Biochemist: The target is an archaeal KEOPS complex subunit: MPEYSAEIRIFFSSEEEAEIALKAVSLELGQEFERNSKSSAGVEGSSVLLKVVAENATALKASVNSYLKLIGLTYDILGGNSYG

The starting antibody Fv, with heavy (HC) and light (LC) chains each numbered sequentially, is: VH: QVQLVESGGGVVQPGRSLRLSCAASGFTFSKFGMHWVRQTPDRGLEWVAIISFDETKKFYADSVKGRFTISRDNYKNTLYLQMNSLRAEDTAVYFCAREDRRTVGAYEMGYWGQGTLVTVSS VL: DIQMTQSPSTLSASVGDRVTITCRASQSISDFLAWYQQKPGKAPKLLIYKALDLQTGVPSRFSGSGSGTEFTLTISGLQPDDFVTYYCLQNYGPPTFGQGTKVEIK

Here is the predicted structure of the unmutated complex.
Amino acid sequence: MPEYSAEIRIFFSSEEEAEIALKAVSLELGQEFERNSKSSAGVEGSSVLLKVVAENATALKASVNSYLKLIGLTYDILGGNSYG
Amino acid sequence: QVQLVESGGGVVQPGRSLRLSCAASGFTFSKFGMHWVRQTPDRGLEWVAIISFDETKKFYADSVKGRFTISRDNYKNTLYLQMNSLRAEDTAVYFCAREDRRTVGAYEMGYWGQGTLVTVSS
Amino acid sequence: DIQMTQSPSTLSASVGDRVTITCRASQSISDFLAWYQQKPGKAPKLLIYKALDLQTGVPSRFSGSGSGTEFTLTISGLQPDDFVTYYCLQNYGPPTFGQGTKVEIK
Repeated sequence: MPEYSAEIRIFFSSEEEAEIALKAVSLELGQEFERNSKSSAGVEGSSVLLKVVAENATALKASVNSYLKLIGLTYDILGGNSYG
Repeated sequence: QVQLVESGGGVVQPGRSLRLSCAASGFTFSKFGMHWVRQTPDRGLEWVAIISFDETKKFYADSVKGRFTISRDNYKNTLYLQMNSLRAEDTAVYFCAREDRRTVGAYEMGYWGQGTLVTVSS
Repeated sequence: DIQMTQSPSTLSASVGDRVTITCRASQSISDFLAWYQQKPGKAPKLLIYKALDLQTGVPSRFSGSGSGTEFTLTISGLQPDDFVTYYCLQNYGPPTFGQGTKVEIK
């Protein structure tokens, strides 16, 4: 049934930043009780591994884009840091 | 060392309630999703419920929806299962288990308690 | 619900043997499969996650294979402590377990 997948590893400058990113993407996790996609995320050291499996390419794109948006928001908070 | 210790099991009559507790130590409890899983000799292992680390998401097996409530107290490092309207088929050893942070959302259960027995009989 | 069919239900072997245990899913679950070991009177212990990945602290004689609908756990060189029960778990949807395989000493 699932025919489309993506695995994305995102590297942060610290384990703390990776954990914050995991927390952010966790807002979207649990959608596996929905019909179109399954996702999981993990922290290994300073990186986050995101996996998405979907029934079709449209669902995959939508799910991946949603997670990348959340990662982007996390990056703006942590480290786009705002500290010039 | 990670430790999970369940308590609150016992013998109760059908239709009554029990509250299970799972005391956690050896890790930062508030960072982990938590599960309840039950086991009987004839039906094997059955997942019961999950609660997210921040309490915002709770999911239940169909067999317990509407009767069981999972909750947690991150200050006391304790996970709870409120079991109402108990039935004979709820008789089982109940385990709490910690979600693996490597696979959040995939419900991997890397560490488990030793279980507490619930017996529902007339 | 996604059903997991585990085989065999019971397996007889000797110390040093290589054995395989199979789980089949009622639909594709990608690699969302874990293997657990359970000793009598104890809680299950995670051995393999994501179908192939060895849990920290688990001996390398345990290995997993498969994806999609068919998965195997292989134990190469059985040790005395390995004569216990094994379960697969799918976690693509609401988690469901196989019915277990008891490995018995011959």

Structural biologist: All structures and shifts in binding here are predictions, not measurements.

Biochemist: What happens in the first trial, with HC S52W, HC G105N and LC Y92W?

Structural biologist: Predicted affinity rises, and this becomes the reference, the design that edits build on. HC W52 lies against target S26, L29 and G30, where serine had no lasting contact. HC N105 keeps the backbone hydrogen bond to target K38, adds one to the S39 backbone and touches S40. LC W92 extends its packing from target K38 to S37 and V53. The larger side chains probably cover more surface, but none can be credited alone.

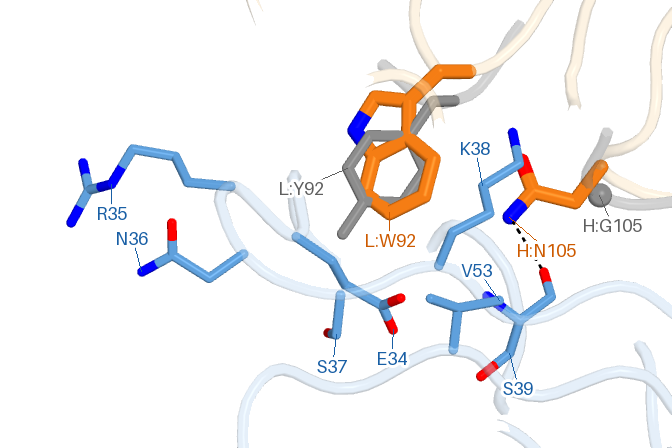
LC Y92W and HC G105N near target S37, K38, S39 and V53, with old side chains gray, new ones orange and target residues blue. The close-ups each come from a single predicted structure, whose polar contacts are dashed; the description keeps to bonds found in a majority of the models.

Biochemist: How about HC K57M with HC N105Y?

Structural biologist: The pair scores far below the reference and is dropped. HC K57 was hydrogen-bonded to the target backbone at S26 and L29, and HC N105 at S39. Those bonds may be lost, but the variant cannot be placed reliably, so its contacts are unknown.

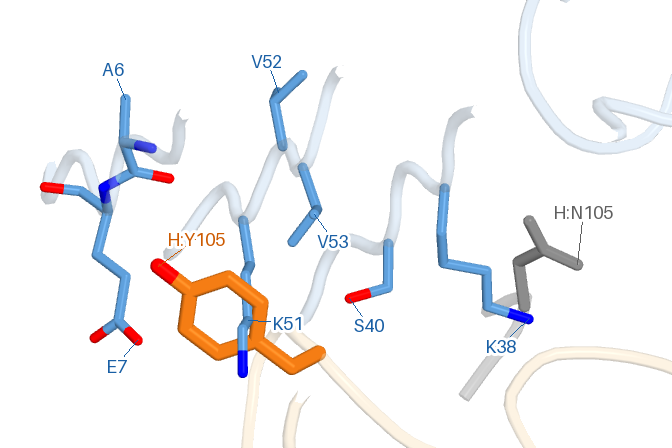
HC N105Y, overlaid on the earlier design's pose, near target E7, K38, S40 and K51.

Biochemist: And HC D100H with HC T103I?

Structural biologist: They are predicted to improve binding, and both join the reference. HC 100 has no stable target contact before or after, while HC I103 rests on target G42, where threonine also reached A41. The benefit may be indirect: HC V104 now meets target L22, HC N105 meets target L29, and LC S28 hydrogen-bonds to target E3, though other contacts lapse.

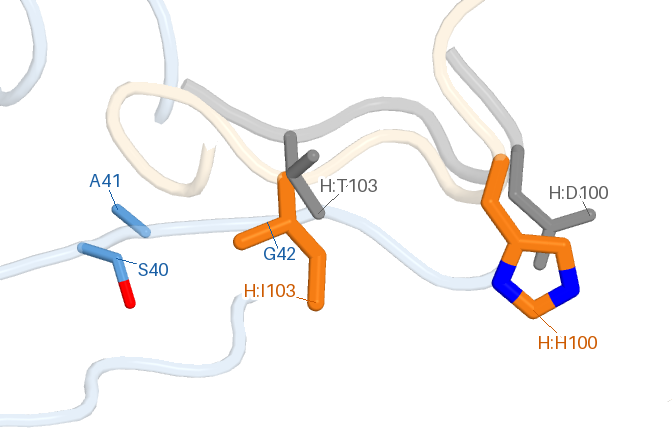
HC T103I and HC D100H, with target S40, A41 and G42.

Biochemist: What do HC V104P and LC S28A do?

Structural biologist: Predicted affinity is about unchanged, so the reference stays. Proline lacks an amide hydrogen, and HC P104 loses valine's backbone bond to target A41, only grazing that area. LC A28 gives up the bond to target E3. New contacts, including HC K57 with the target S26 backbone, may compensate.

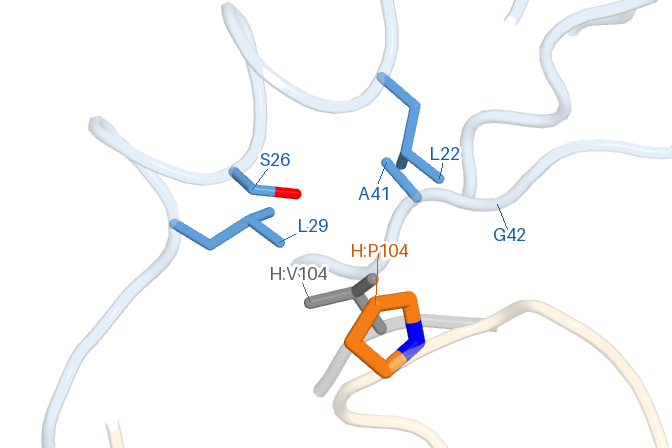
HC V104P beside target L22, S26, L29, A41 and G42.

Biochemist: What about HC N105D alone?

Structural biologist: The modelled interface deteriorates sharply, so asparagine stays. Aspartate retains the backbone bond to target K38 but loses the packing on L29 and the bond to the S39 backbone. The shapes are similar, which suggests that this site needs the amide's hydrogen-bond donor or tolerates negative charge poorly.

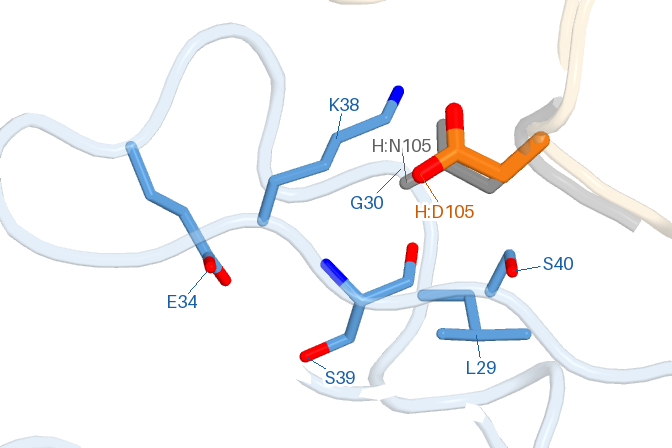
HC N105D among target L29, K38, S39 and S40.

Biochemist: How does LC L33F fare?

Structural biologist: It is predicted to boost binding and enters the reference. Neither leucine nor phenylalanine touches the target consistently, so contacts don't explain the gain. The ring might support the loop carrying LC D31 and LC F32.

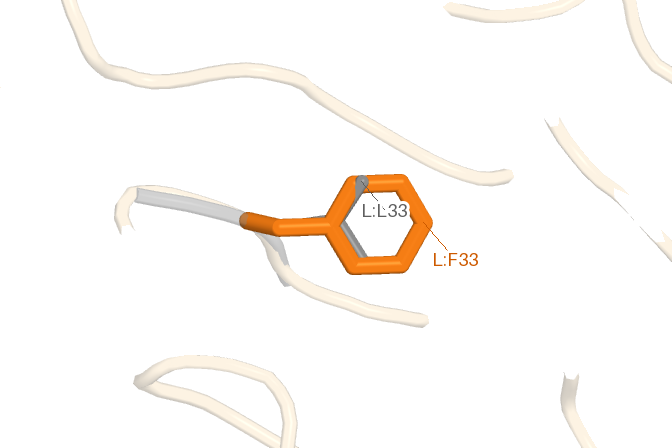
LC L33F, with no target residue close enough to draw.

Biochemist: What comes of HC I103N, HC V104R and LC D31W?

Structural biologist: Predicted affinity falls steeply, and none is kept. In the reference, HC I103 covers target G42, HC V104 sits against target L22 and L29, and LC D31 forms a salt bridge with target K51. No dependable arrangement emerges for the variant, so a charge among leucines and a missing salt bridge are only plausible causes.

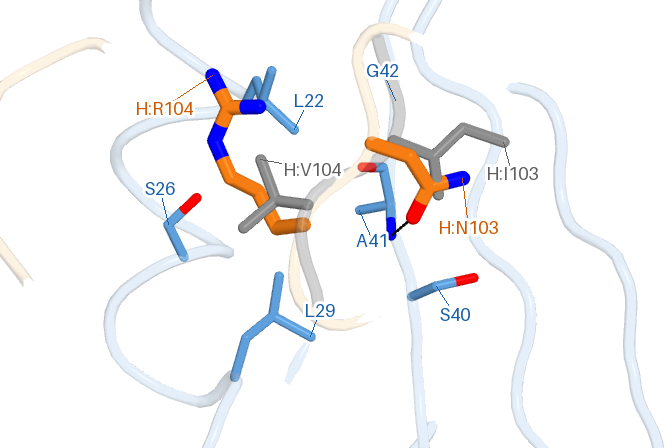
HC V104R and HC I103N, with target L22, L29, A41 and G42.

Biochemist: And the trial combining HC F59R, HC R102I and HC N105L?

Structural biologist: It scores far below the reference and is discarded. HC 59 is marginal to the interface either way. HC I102 keeps the backbone bond to target V43 but loses arginine's salt bridge to E19. HC L105 still touches target L29, yet its side chain cannot bond to S39. HC W52 also loses its packing, so several losses may contribute.

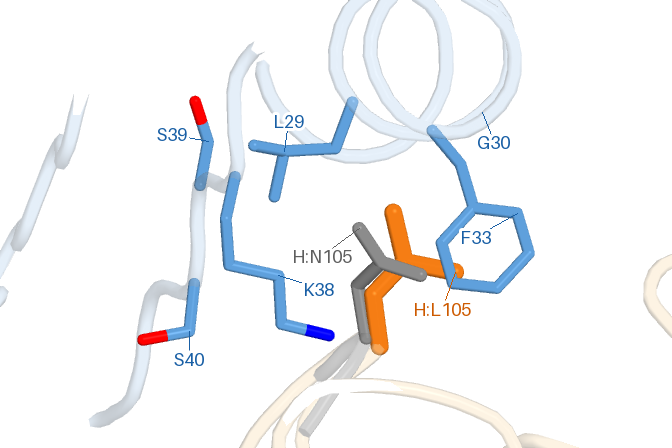
HC N105L near target L29, K38 and S39.

Biochemist: What follows from HC R102K, HC V104T and LC F32G?

Structural biologist: They are predicted to impair binding severely, and the reference holds. HC K102 pairs with target E15 and E19 but leaves V43. HC T104 hydrogen-bonds to the target A41 backbone without valine's packing on L22 and L29. LC G32 has no ring to lay against target K38 and K51. Lost nonpolar contact is a likely common thread.

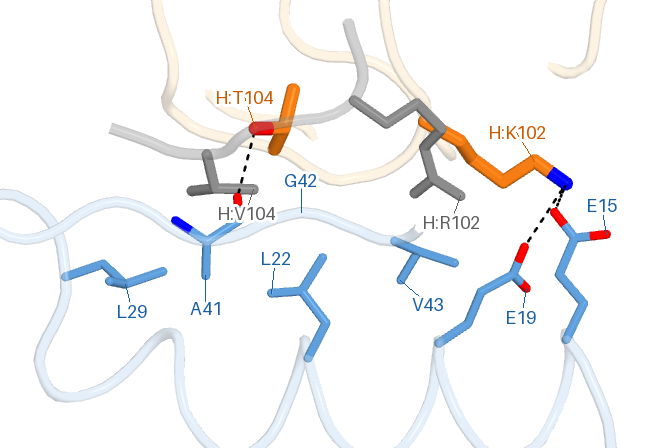
HC R102K and HC V104T, with target E15, E19, L22, L29, A41 and V43.

Biochemist: How about HC T56S and HC E108D?

Structural biologist: They score about level with the reference and are not adopted. Neither original residue holds a target contact. HC S56 merely brushes target K23 and HC D108 remains unengaged, which fits conservative changes at the periphery.

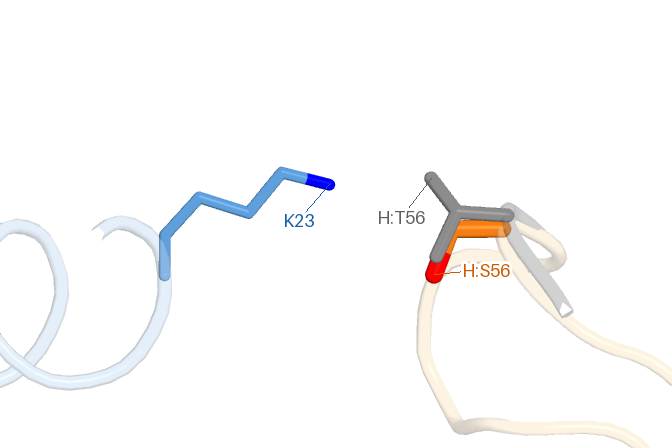
HC T56S near target K23.

Biochemist: What about LC S30R, LC D31S and LC N91G?

Structural biologist: The modelled interface deteriorates, so they are set aside. LC R30 trades packing on target V53 for a salt bridge with E3. LC S31 loses the bridge to target K51, while LC 91 skims target K38 as before. LC K50 also parts from target E7. The new charge pairings apparently fail to repay these losses.

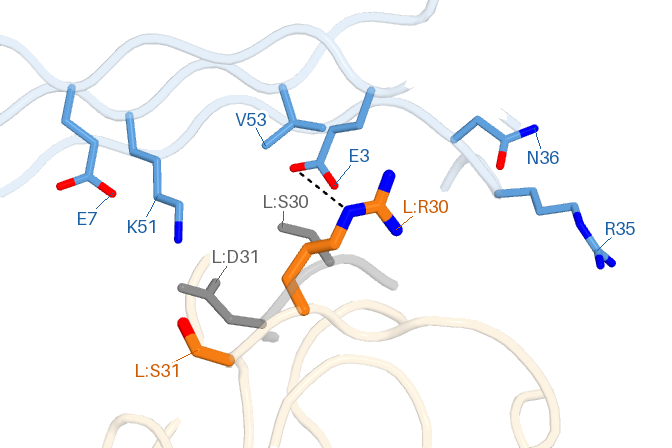
LC S30R and LC D31S, with target E3, E7, K51 and V53.

Biochemist: What does LC W92N do?

Structural biologist: It is predicted to diminish binding, so tryptophan remains. The backbone bond to target K38 survives, but this position's packing on S37, K38 and V53 disappears. As a lone replacement, it suggests that the broad ring itself contributes.

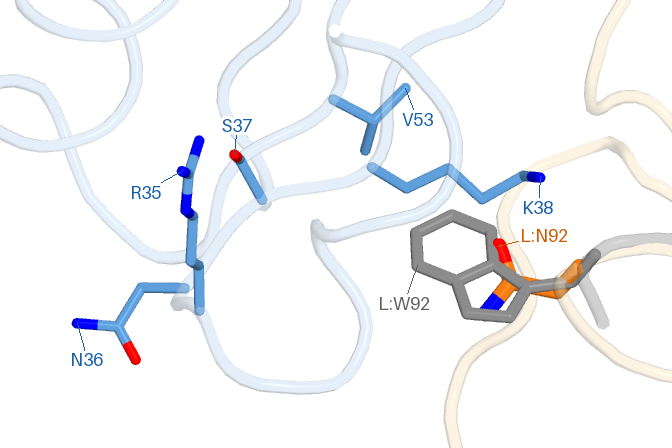
LC W92N beside target S37, K38 and V53.

Biochemist: And LC W92E?

Structural biologist: Predicted affinity falls, and the reference stands. Glutamate loses both the packing and the backbone bond to target K38. It forms no salt bridge with that lysine and sits near target E3, which probably repels it.

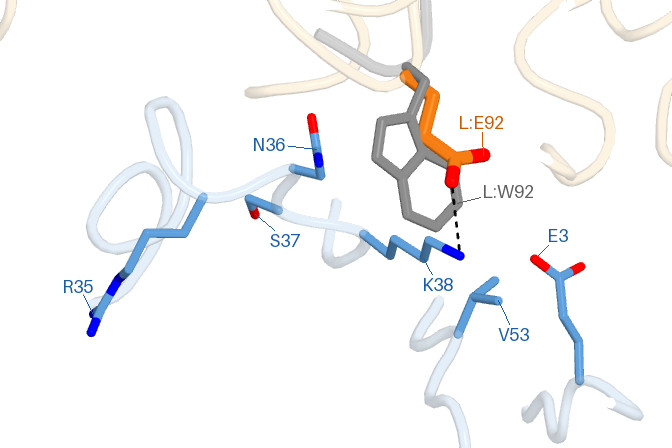
LC W92E near target E3, S37, K38 and V53.

Biochemist: How do HC R102L and LC W92V fare together?

Structural biologist: The modelled interface deteriorates greatly, and neither is retained. HC L102 touches target E19 and V43 and keeps its backbone bond, but cannot form the salt bridge. LC V92 holds target K38 without reaching S37 or V53. Hydrophobicity seems a poor substitute for charge and size, though the two effects can't be separated.

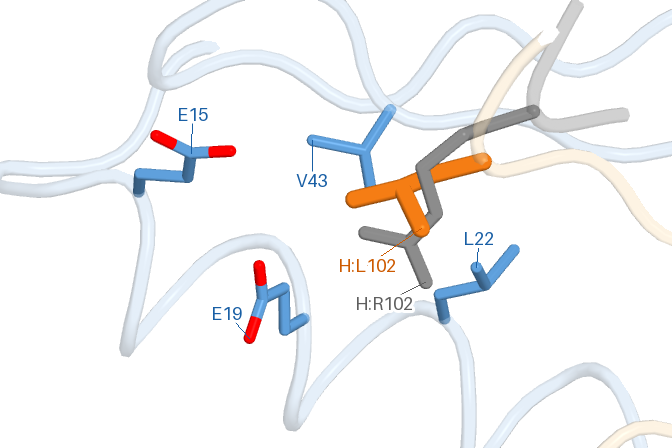
HC R102L with target E15, E19, L22 and V43.

Biochemist: What happens with HC F53P and HC I103Q?

Structural biologist: Predicted affinity hardly moves, leaving the reference in place. HC F53 only grazed target S26, and proline makes no lasting contact. HC Q103 lightly touches target A41 and G42, where isoleucine sat on G42. Both positions look tolerant, although new salt bridges from HC K31 and HC R102 to target E15 could mask a cost.

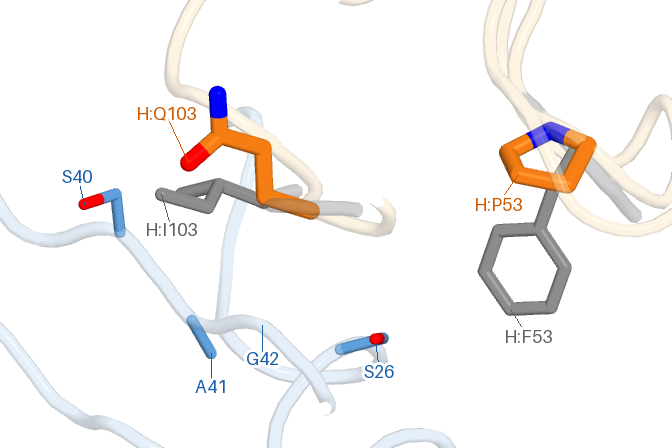
HC I103Q and HC F53P, with target S26, S40, A41 and G42.

Biochemist: And LC D31K?

Structural biologist: This replacement is predicted to impair binding heavily and is rejected. Aspartate lay near the like-charged target E7, but also paired with target K51. Lysine engages neither, LC K50 loses its bridge to target E7, and HC R102 loses hold of target V43. Reversing the charge probably upsets a network of alternating charges.

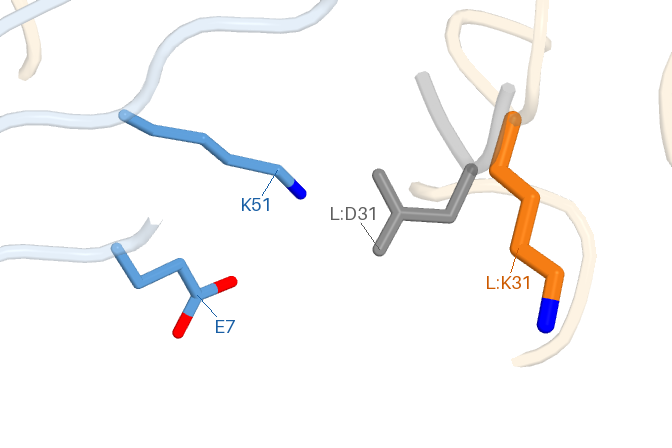
LC D31K with target E7 and K51.

Biochemist: Which design comes out best overall?

Structural biologist: The one carrying HC S52W, D100H, T103I and G105N, plus LC L33F and Y92W. It scores far above the start, with a confidently modelled interface. Its sequence is: VH: QVQLVESGGGVVQPGRSLRLSCAASGFTFSKFGMHWVRQTPDRGLEWVAIIWFDETKKFYADSVKGRFTISRDNYKNTLYLQMNSLRAEDTAVYFCAREHRRIVNAYEMGYWGQGTLVTVSS VL: DIQMTQSPSTLSASVGDRVTITCRASQSISDFFAWYQQKPGKAPKLLIYKALDLQTGVPSRFSGSGSGTEFTLTISGLQPDDFVTYYCLQNWGPPTFGQGTKVEIK

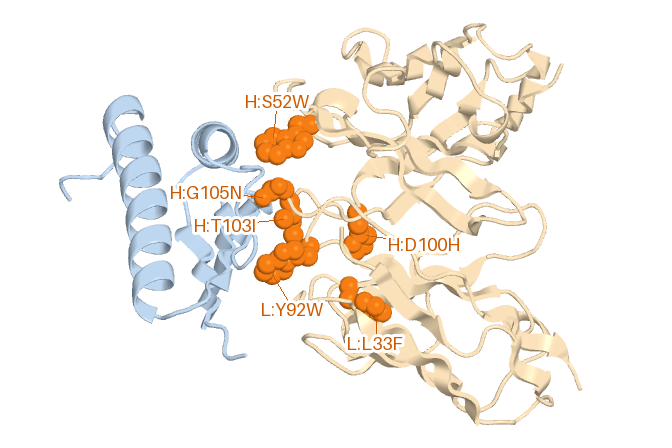
The final complex, with the target pale blue, the binder pale orange and side chains that differ from the start as orange spheres.

Biochemist: So what does this target want from a binder?

Structural biologist: The predictions most clearly favor asparagine at HC 105 to bond with the target S39 backbone, a broad aromatic at LC 92 over target S37, K38 and V53, and an acid at LC 31 facing target K51. They also favor phenylalanine at LC 33, apparently indirectly.

Combined replacements point less firmly to tryptophan at HC 52 against target S26, L29 and G30, arginine at HC 102 spanning target E19 and V43, a compact nonpolar residue at HC 104 near target L22, and a ring at LC 32 against target K38 and K51. HC 53, 56, 103 and 108 appear more forgiving.

The predictions disfavor an acid at HC 105, lysine at LC 31, and smaller polar or acidic residues at LC 92. Tyrosine or leucine at HC 105 and removal of the HC 102 arginine also look best avoided, though each appears only alongside other replacements.